Mutating a minibinder against a bacterial DNA methylase

The binder covered a patch of a bacterial DNA methylase where loops meet the ends of helices. That surface offered lysine and arginine side chains, exposed backbone groups, and nonpolar spots such as a proline and a tyrosine ring. Nothing was assayed: all structures and effects on binding were predicted by a model.

Target sequence: MLKSKIKNKKIFSEDLGINLKSGKEEELFKWFLACLLFGKPIQQEVAKRTYFEFEKEKILSWEEILKAGWDRLVEILDRGHYVRYDFSTATKLLEISKELKQRYGSLGNLLRQSKNRKDLEAKLQEFKGIGPVTTKIFLRDLSKKTYV

Starting binder, 93 residues: QKMTLEDYYEILKEKAEELVENGFSKEEALAEIKKIIIANRELFIEYIKEDVKKNEVSFDYDEEENYQDTMKYFLRMISKVIEEKEKKLKKQQ

Computed backbone of the complex, before any changes:
Amino acid sequence: MLKSKIKNKKIFSEDLGINLKSGKEEELFKWFLACLLFGKPIQQEVAKRTYFEFEKEKILSWEEILKAGWDRLVEILDRGHYVRYDFSTATKLLEISKELKQRYGSLGNLLRQSKNRKDLEAKLQEFKGIGPVTTKIFLRDLSKKTYV
Amino acid sequence: QKMTLEDYYEILKEKAEELVENGFSKEEALAEIKKIIIANRELFIEYIKEDVKKNEVSFDYDEEENYQDTMKYFLRMISKVIEEKEKKLKKQQ
């Protein structure tokens, strides 16, 4: 029948084993990475599988993304069956990681520098490839004390 | 009734196979397929837009990026089809 058209339920950080309540930078970035994968027109199960390939390789920070390089990022994306968008996503992961390092040093710093939710959304969307959908998903799971 | 992105892929794949059967190298056949996609850019973009609508959740959509991603993906899949065809021909010799 039409199983490929029936989308899975919303995927939350807890479904990926991510503990945002910990307040740890590592957990915040894991969720950020996952949300980047959900922001493409691809099935959510593919994006979820791909996230777990990144977790398996322990490439879960902007530092590890930059160390991995384009070829390895493509390989990981392909193992998750993220194949239609693998090249452009690998490029964007590198570009976002470089800009995050240069402009803020960490996601935590980006959040702390934000004046309010509107400002936070604007800052997130300054990264190429991060639009309203990715931003909405990312903020959906964050507690209000994480941002103003 | 309306042709889908998947239908268009099959047409391009069959064209590539035909070119190889008529003596084109893999590289020559892929170059011809790329030319067809580029020459019909707006049609290809329309097929991609319709394919993206099949998803039930909203996405951060970038038309040019999707066009480039999908073209590269089609060419990679067709390349594998041609490689498999060439392997079968060598085994028969």

The binder met this patch with its second and third helices and the loop between them. Each step was compared with the reference, meaning the best design so far, initially the starting binder. Mutated residues are always the binder's, and the partners they touched are the target's.

Step 1. Phe59→Ile/Asn66→Lys/Tyr73→Leu. Phe59 in the loop rested on Lys40 and Pro41. In helix 3, Asn66 hydrogen-bonded to Arg84 and Tyr85, and Tyr73 lay against Val83 and Arg84. The set was predicted to be highly detrimental to binding and was dropped. No reliable pose emerged. Losing aromatic surface and adding a lysine near Arg84 could each have hurt.

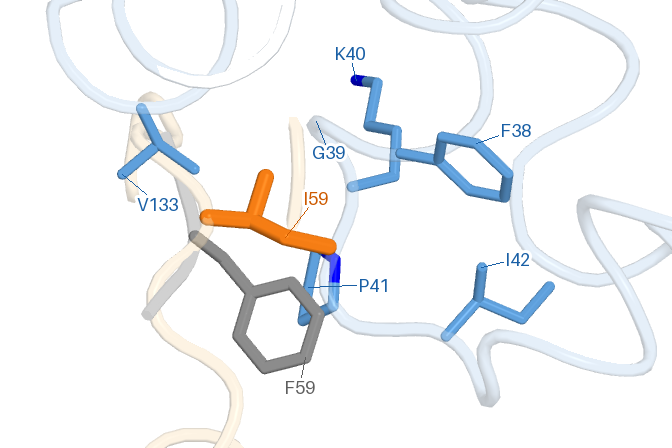
Phe59→Ile laid onto the earlier pose near Lys40 and Pro41, with the old side chain gray, the new one orange and target residues blue. These views use one predicted model apiece and draw its polar contacts as dashes; the text counts only contacts that most of the models share.

Step 2. Glu56→Ala/Asp60→Asn. Both sat in the loop. Glu56 grazed Ile6, while Asp60 hydrogen-bonded to the backbones of Gly39, Gly131, Val133 and Thr134, and to the Thr134 side chain. The predicted binding outlook was negative, so the reference stayed. Ala56 reached Pro41 and Ile42, but Asn60 kept only the backbone-to-backbone bond with Gly39, and Phe59 shifted off Lys40 and Pro41. A carboxylate suits the backbone NH groups at the start of a helix, and a neutral amide was probably a poor substitute.

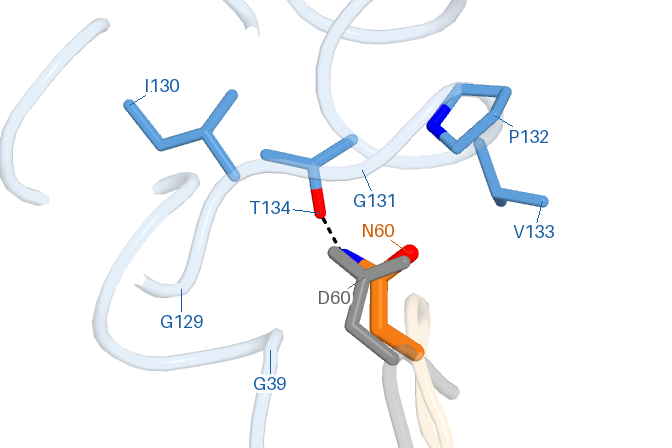
Asp60→Asn beside target Gly39, Gly131, Val133 and Thr134.

Step 3. Ile48→Tyr/Asp60→Thr/Asn66→Val. Ile48 in helix 2 only brushed Arg84, Asp60 held the site around Gly131, and Asn66 bonded to Arg84 and Tyr85. Following these mutations, the binder was expected to bind far more weakly, and they were discarded. The model could not place it with confidence. Threonine lacks aspartate's charge and valine has no hydrogen-bonding side chain, so several losses may have added up.

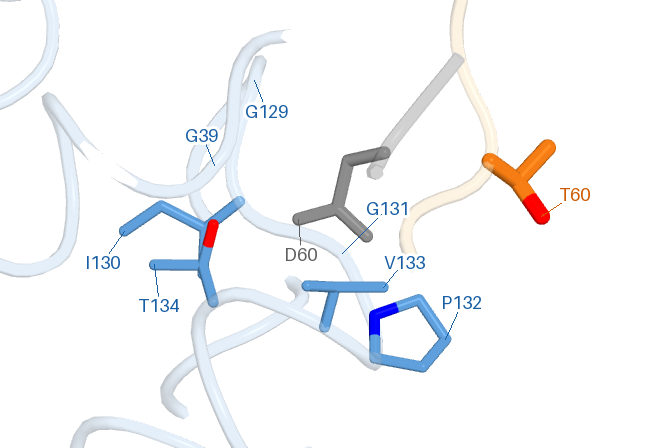
Asp60→Thr laid onto the earlier pose, with target Gly39 and Gly129 through Thr134.

Step 4. Asp51→Gln/Val52→Ile/Lys72→His. In helix 2, Asp51 formed a salt bridge with Arg84 and Val52 touched Pro41, while Lys72 in helix 3 skimmed Phe87. The combination was predicted to be roughly neutral for binding and was not kept. Gln51 hydrogen-bonded to Arg84, Ile52 still covered Pro41, and His72 had no lasting contact. Asp60 lost its bond to Gly39. The Asp51 charge therefore seemed dispensable, at least in this combination.

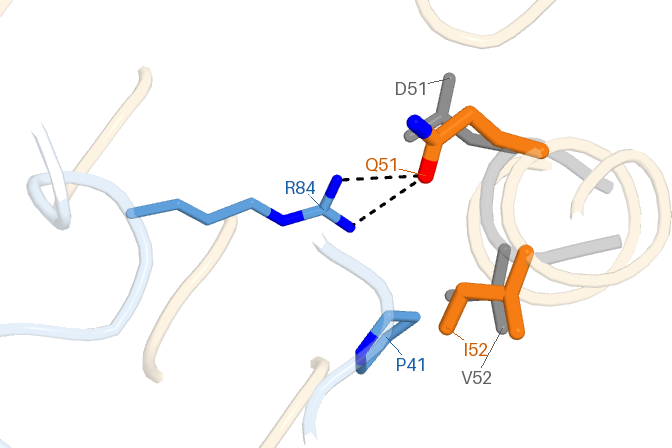
Asp51→Gln/Val52→Ile with target Pro41 and Arg84.

Step 5. Ile48→Trp/Phe59→Leu/Glu65→Thr. Ile48 sat at the fringe of Arg84 and Phe59 covered Lys40 and Pro41. Glu65 in helix 3 formed salt bridges with Lys40 and Lys92 and touched Ser88. The computed outlook was strongly negative, and the reference stood. There was no dependable pose to inspect. Threonine cannot form those salt bridges, though the lost phenyl ring or a bulky tryptophan could also have been responsible.

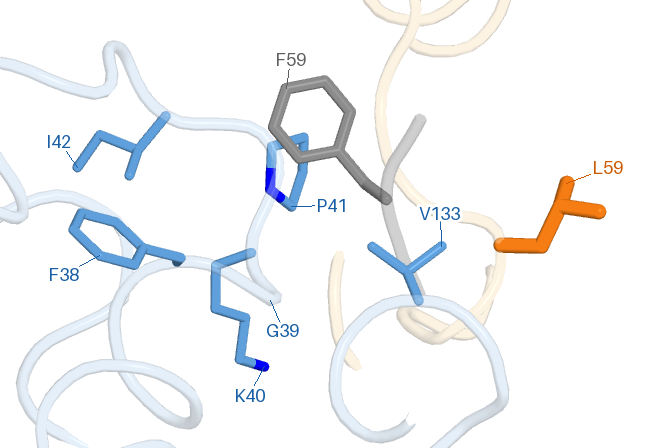
Phe59→Leu laid onto the earlier pose, with target Phe38 through Ile42 and Val133.

Step 6. Glu56→Asp/Val57→Pro/Asp60→Lys. Glu56 and Val57 lightly touched Ile6 and Gln44 respectively, and Asp60 capped the helix at Val133 and Thr134. The mutant was predicted to bind more weakly and was set aside. Asp56 and Pro57 made no stable contacts, and Lys60 merely grazed Val133. Lysine cannot accept hydrogen bonds from backbone NH groups, and new contacts from Phe59 to Val133 and Asp69 to Lys40 apparently did not compensate.

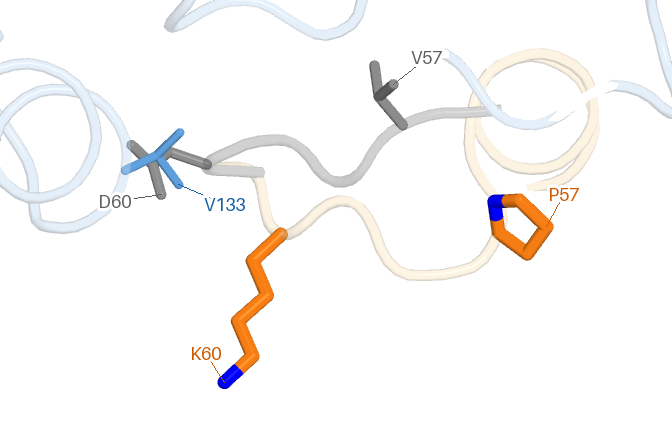
Asp60→Lys/Val57→Pro near target Val133, with the old binder laid onto the new pose.

Step 7. Glu65→Lys/Asn66→Asp. Glu65 paired with Lys40 and Lys92, and Asn66 bonded to Arg84 and Tyr85. The pair was predicted to be detrimental to binding and was not carried forward. Lys65 made only glancing contact with Lys40 and Ser88, while Asp66 kept Tyr85 but lost Arg84. Asp69 picked up a salt bridge with Lys40. Putting a positive charge beside the target's lysines was the likelier problem.

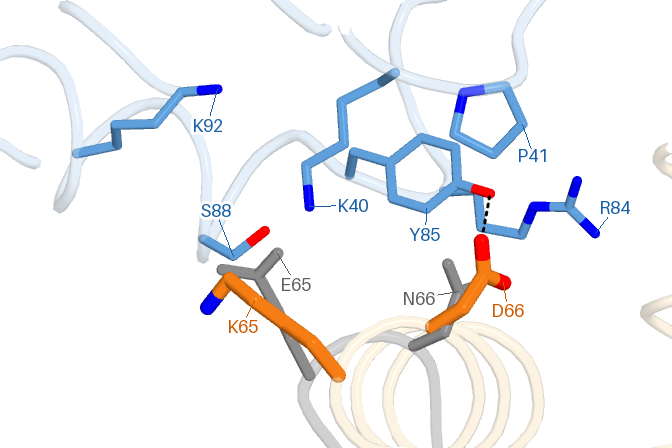
Asn66→Asp/Glu65→Lys among target Lys40, Arg84, Tyr85 and Lys92.

Step 8. Glu42→Gln/Tyr67→Phe/Thr70→Phe. Glu42 in helix 2 and Tyr67 in helix 3 had no persistent target contact, whereas Thr70 hydrogen-bonded to Arg84. The modelled outlook was negative, leaving the reference unchanged. Gln42 and Phe67 stayed off the target. Phe70 leaned on Arg84 and Tyr85, but Asn66 lost its bond to Tyr85 and Arg76 left Phe87. A large ring may have disturbed a spot suited to a small polar residue.

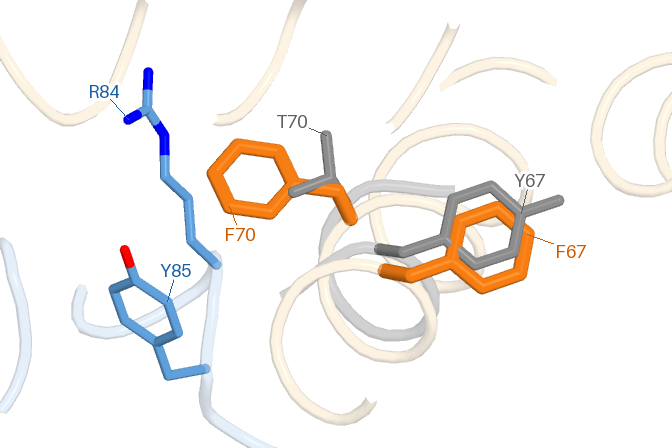
Thr70→Phe/Tyr67→Phe with target Arg84 and Tyr85.

Step 9. Glu56→Asp/Asp69→Glu. Glu56 brushed Ile6, and Asp69 in helix 3 lay against Tyr85 and hydrogen-bonded to Ser88. After this swap, binding was expected to be weaker, and it was rejected. Asp56 grazed Asn8. Glu69 kept its partners and added a salt bridge to Lys40, but Glu65 lost Lys92 and Ser88, and Thr70 lost Arg84. The longer side chain may have gained its contact at its neighbors' expense.

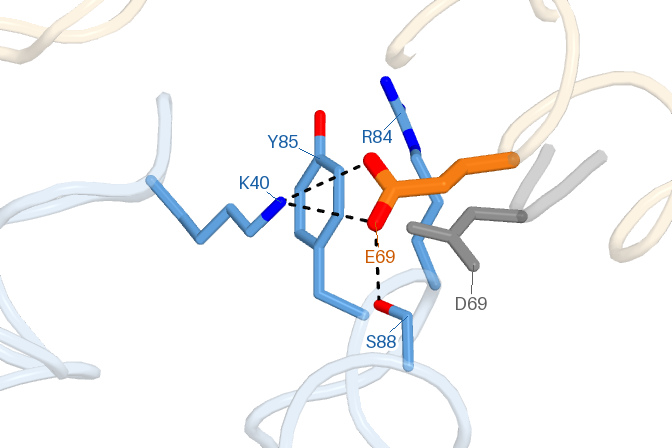
Asp69→Glu with target Lys40, Arg84, Tyr85 and Ser88.

Step 10. Leu5→Gln/Thr70→Pro/Tyr73→Phe. Leu5 in helix 1 just reached Arg84, Thr70 hydrogen-bonded to it, and Tyr73 covered it along with Val83. The set was predicted to be very detrimental to binding and was dropped. No trustworthy pose resulted. Proline tends to break helices, which made it the main suspect, so this said little about the tyrosine hydroxyl.

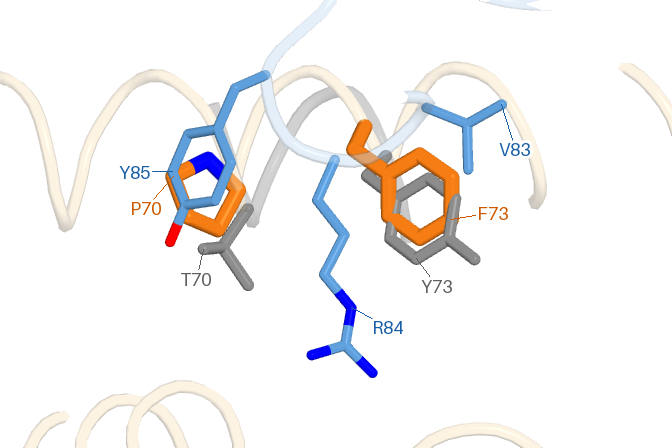
Tyr73→Phe/Thr70→Pro with target Val83, Arg84 and Tyr85.

Step 11. Asp69→Trp/Thr70→Gln. Asp69 contacted Tyr85 and Ser88, and Thr70 bonded to Arg84. The predicted outlook was sharply negative, and the reference stayed. The model found no convincing placement. Both replacements were larger, so crowding against the target was a plausible cause.

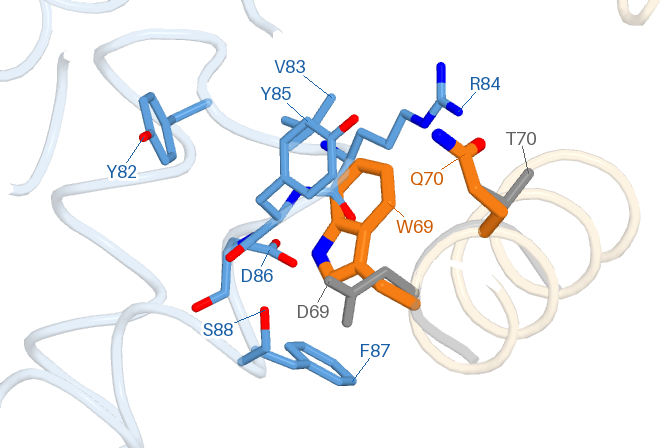
Asp69→Trp/Thr70→Gln laid onto the earlier pose, with target Tyr82 through Ser88.

Step 12. Ile48→Val/Glu56→Leu/Asn66→His. Ile48 and Glu56 had marginal contacts with Arg84 and Ile6 respectively, while Asn66 bonded to Arg84 and Tyr85. With these mutations the binder was computed to bind more weakly, and they were not kept. Val48 still grazed Arg84, and Leu56 made no regular contact. His66 rested on Pro41 and Tyr85 without hydrogen bonding, which perhaps accounted for the drop.

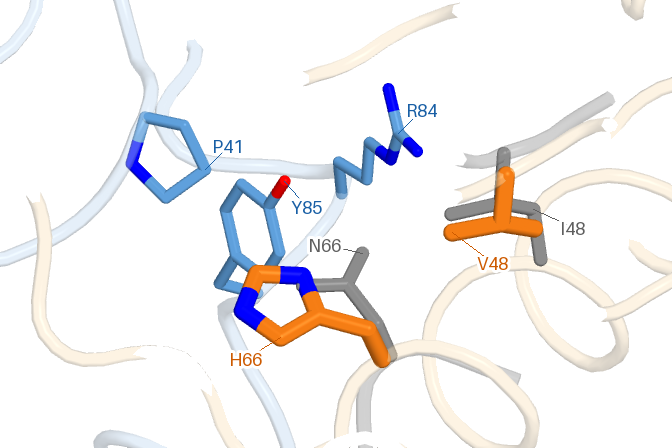
Asn66→His/Ile48→Val with target Pro41, Arg84 and Tyr85.

Step 13. Asp51→Glu/Val57→Glu/Asn66→Glu. Asp51 paired with Arg84, Val57 skimmed Gln44, and Asn66 bonded to Arg84 and Tyr85. The set was predicted to be about neutral for binding, so the reference remained. Glu51 lost the salt bridge, while Glu57 hydrogen-bonded to Gln44. Glu66 kept the Tyr85 bond, touched Pro41 and formed salt bridges with Lys40 and Arg84, which the shorter Asp66 had not managed. Gains and losses may have cancelled.

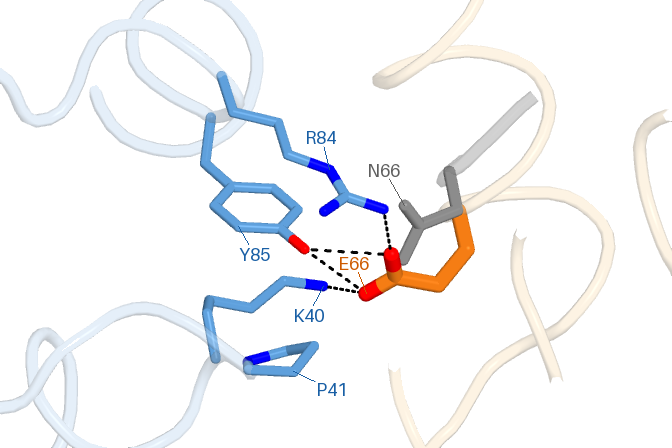
Asn66→Glu with target Lys40, Pro41, Arg84 and Tyr85.

Step 14. Lys54→Ile/Asp60→Ser. Lys54 in helix 2 had no sustained target contact, and Asp60 held its network at Gly131, Val133 and Thr134. The computed outlook was strongly negative, and the pair was discarded. The pose was too uncertain to read. With Lys54 off the interface, suspicion fell on the lost carboxylate, consistent with the asparagine, threonine and lysine variants.

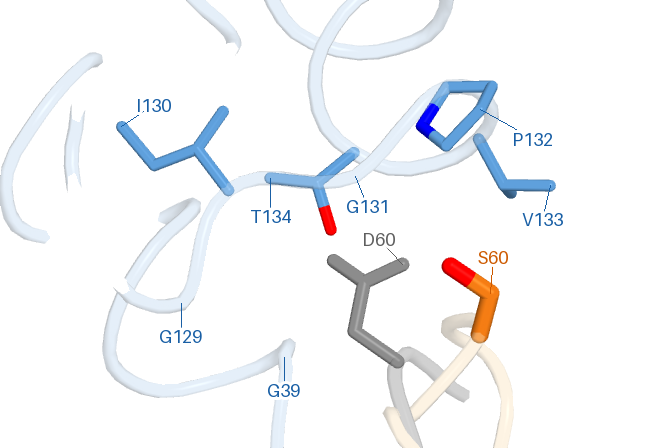
Asp60→Ser with target Gly39 and Gly129 through Thr134.

Step 15. Glu65→Asp/Tyr73→Thr. Glu65 reached Lys40 and Lys92, and Tyr73 lay over Val83 and Arg84. Following this change, the binder was predicted to bind much more weakly, and the reference held. Asp65 had no stable contact, suggesting that charge was not enough without length. Thr73 touched Arg84 and bonded to its backbone but lost Val83. Either shortening could have been costly.

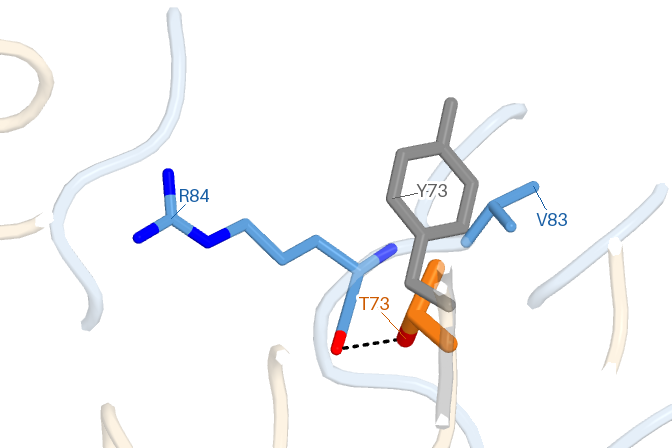
Tyr73→Thr with target Val83 and Arg84.

Step 16. Asn55→Leu/Lys72→Arg/Tyr73→Trp. Asn55 in the loop touched Pro41, Lys72 skimmed Phe87, and Tyr73 lay over Val83 and Arg84. The set was predicted to be beneficial for binding and became the new reference. Leu55 spread across Pro41, Ile42 and Gln43, and its backbone bonded to Asn8. Arg72 settled against Phe87, and Trp73 kept the tyrosine's partners. Asp69 gained a salt bridge with Lys40, while Glu65 left Ser88. Broader packing around an intact polar core probably helped, though no single mutation could be credited.

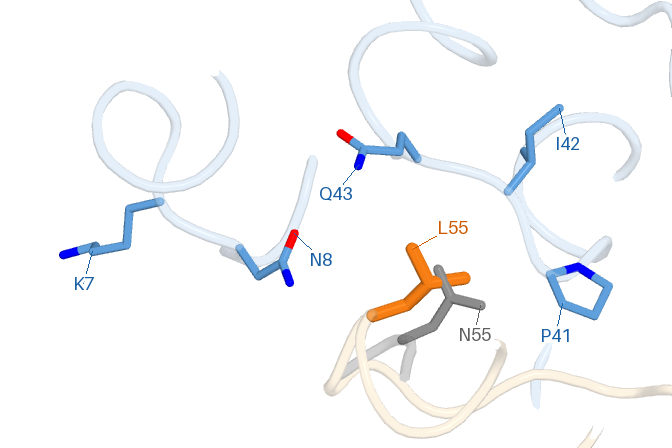
Asn55→Leu with target Asn8, Pro41, Ile42 and Gln43.

Step 17. Val57→Gly/Met71→Lys. In the new reference, Val57 rested against Asn8, and Met71 in helix 3 had no lasting target contact. The predicted outlook was positive, and both mutations were kept. Neither new residue engaged the target steadily. Phe59 gained contact with Gly39, and Leu55 lost its bond to Asn8. Glycine may have let the loop relax, but the contacts did not really explain the gain.

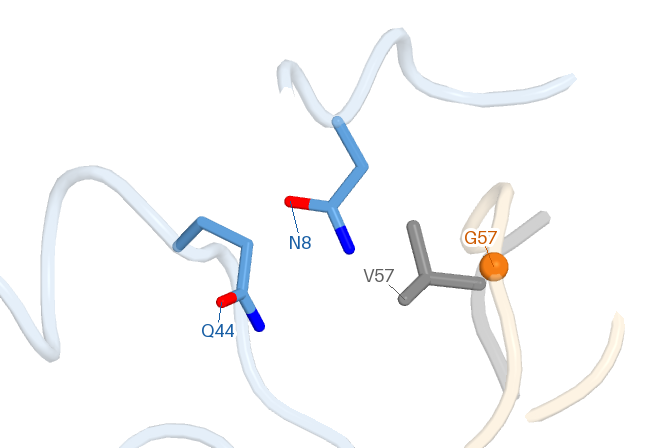
Val57→Gly with target Asn8 and Gln44.

The best design came from step 17 and carried Asn55→Leu/Val57→Gly/Met71→Lys/Lys72→Arg/Tyr73→Trp. It was predicted to bind far better than the starting binder, with a confidently modelled interface.

Final sequence: QKMTLEDYYEILKEKAEELVENGFSKEEALAEIKKIIIANRELFIEYIKEDVKKLEGSFDYDEEENYQDTKRWFLRMISKVIEEKEKKLKKQQ

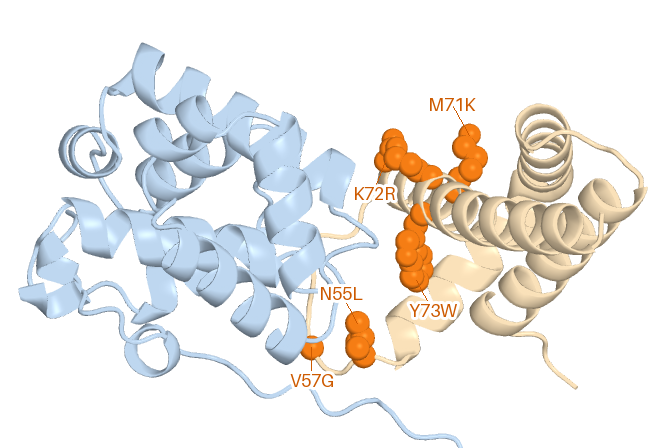
The whole final complex, with the target pale blue, the binder pale orange and side chains that differ from the start as orange spheres.

Since mutations always came in groups, the lessons for individual positions were inferences. The predictions most consistently favored the binder's Asp60, facing the target's backbone at Gly131, Val133 and Thr134. They also favored a long acid at 65 for Lys40 and Lys92, a hydrogen-bond acceptor such as asparagine or glutamate at 66 for Tyr85, and compact polar residues at 69 and 70 for Ser88 and Arg84. Binder Arg76, never varied, paired with Asp78 and Asp86 in the final model.

Around that polar core, the predictions favored broad packing: Phe59 and Leu55 over the target's Pro41 loop, Trp73 on Val83 and Arg84, and Arg72 on Phe87. Positions 51, 52 and 57 looked more forgiving. They disfavored designs that replaced Asp60, shortened or reversed the charge of Glu65, shrank the side chain at 59 or 73, enlarged those at 48, 69 or 70, or put proline into helix 3.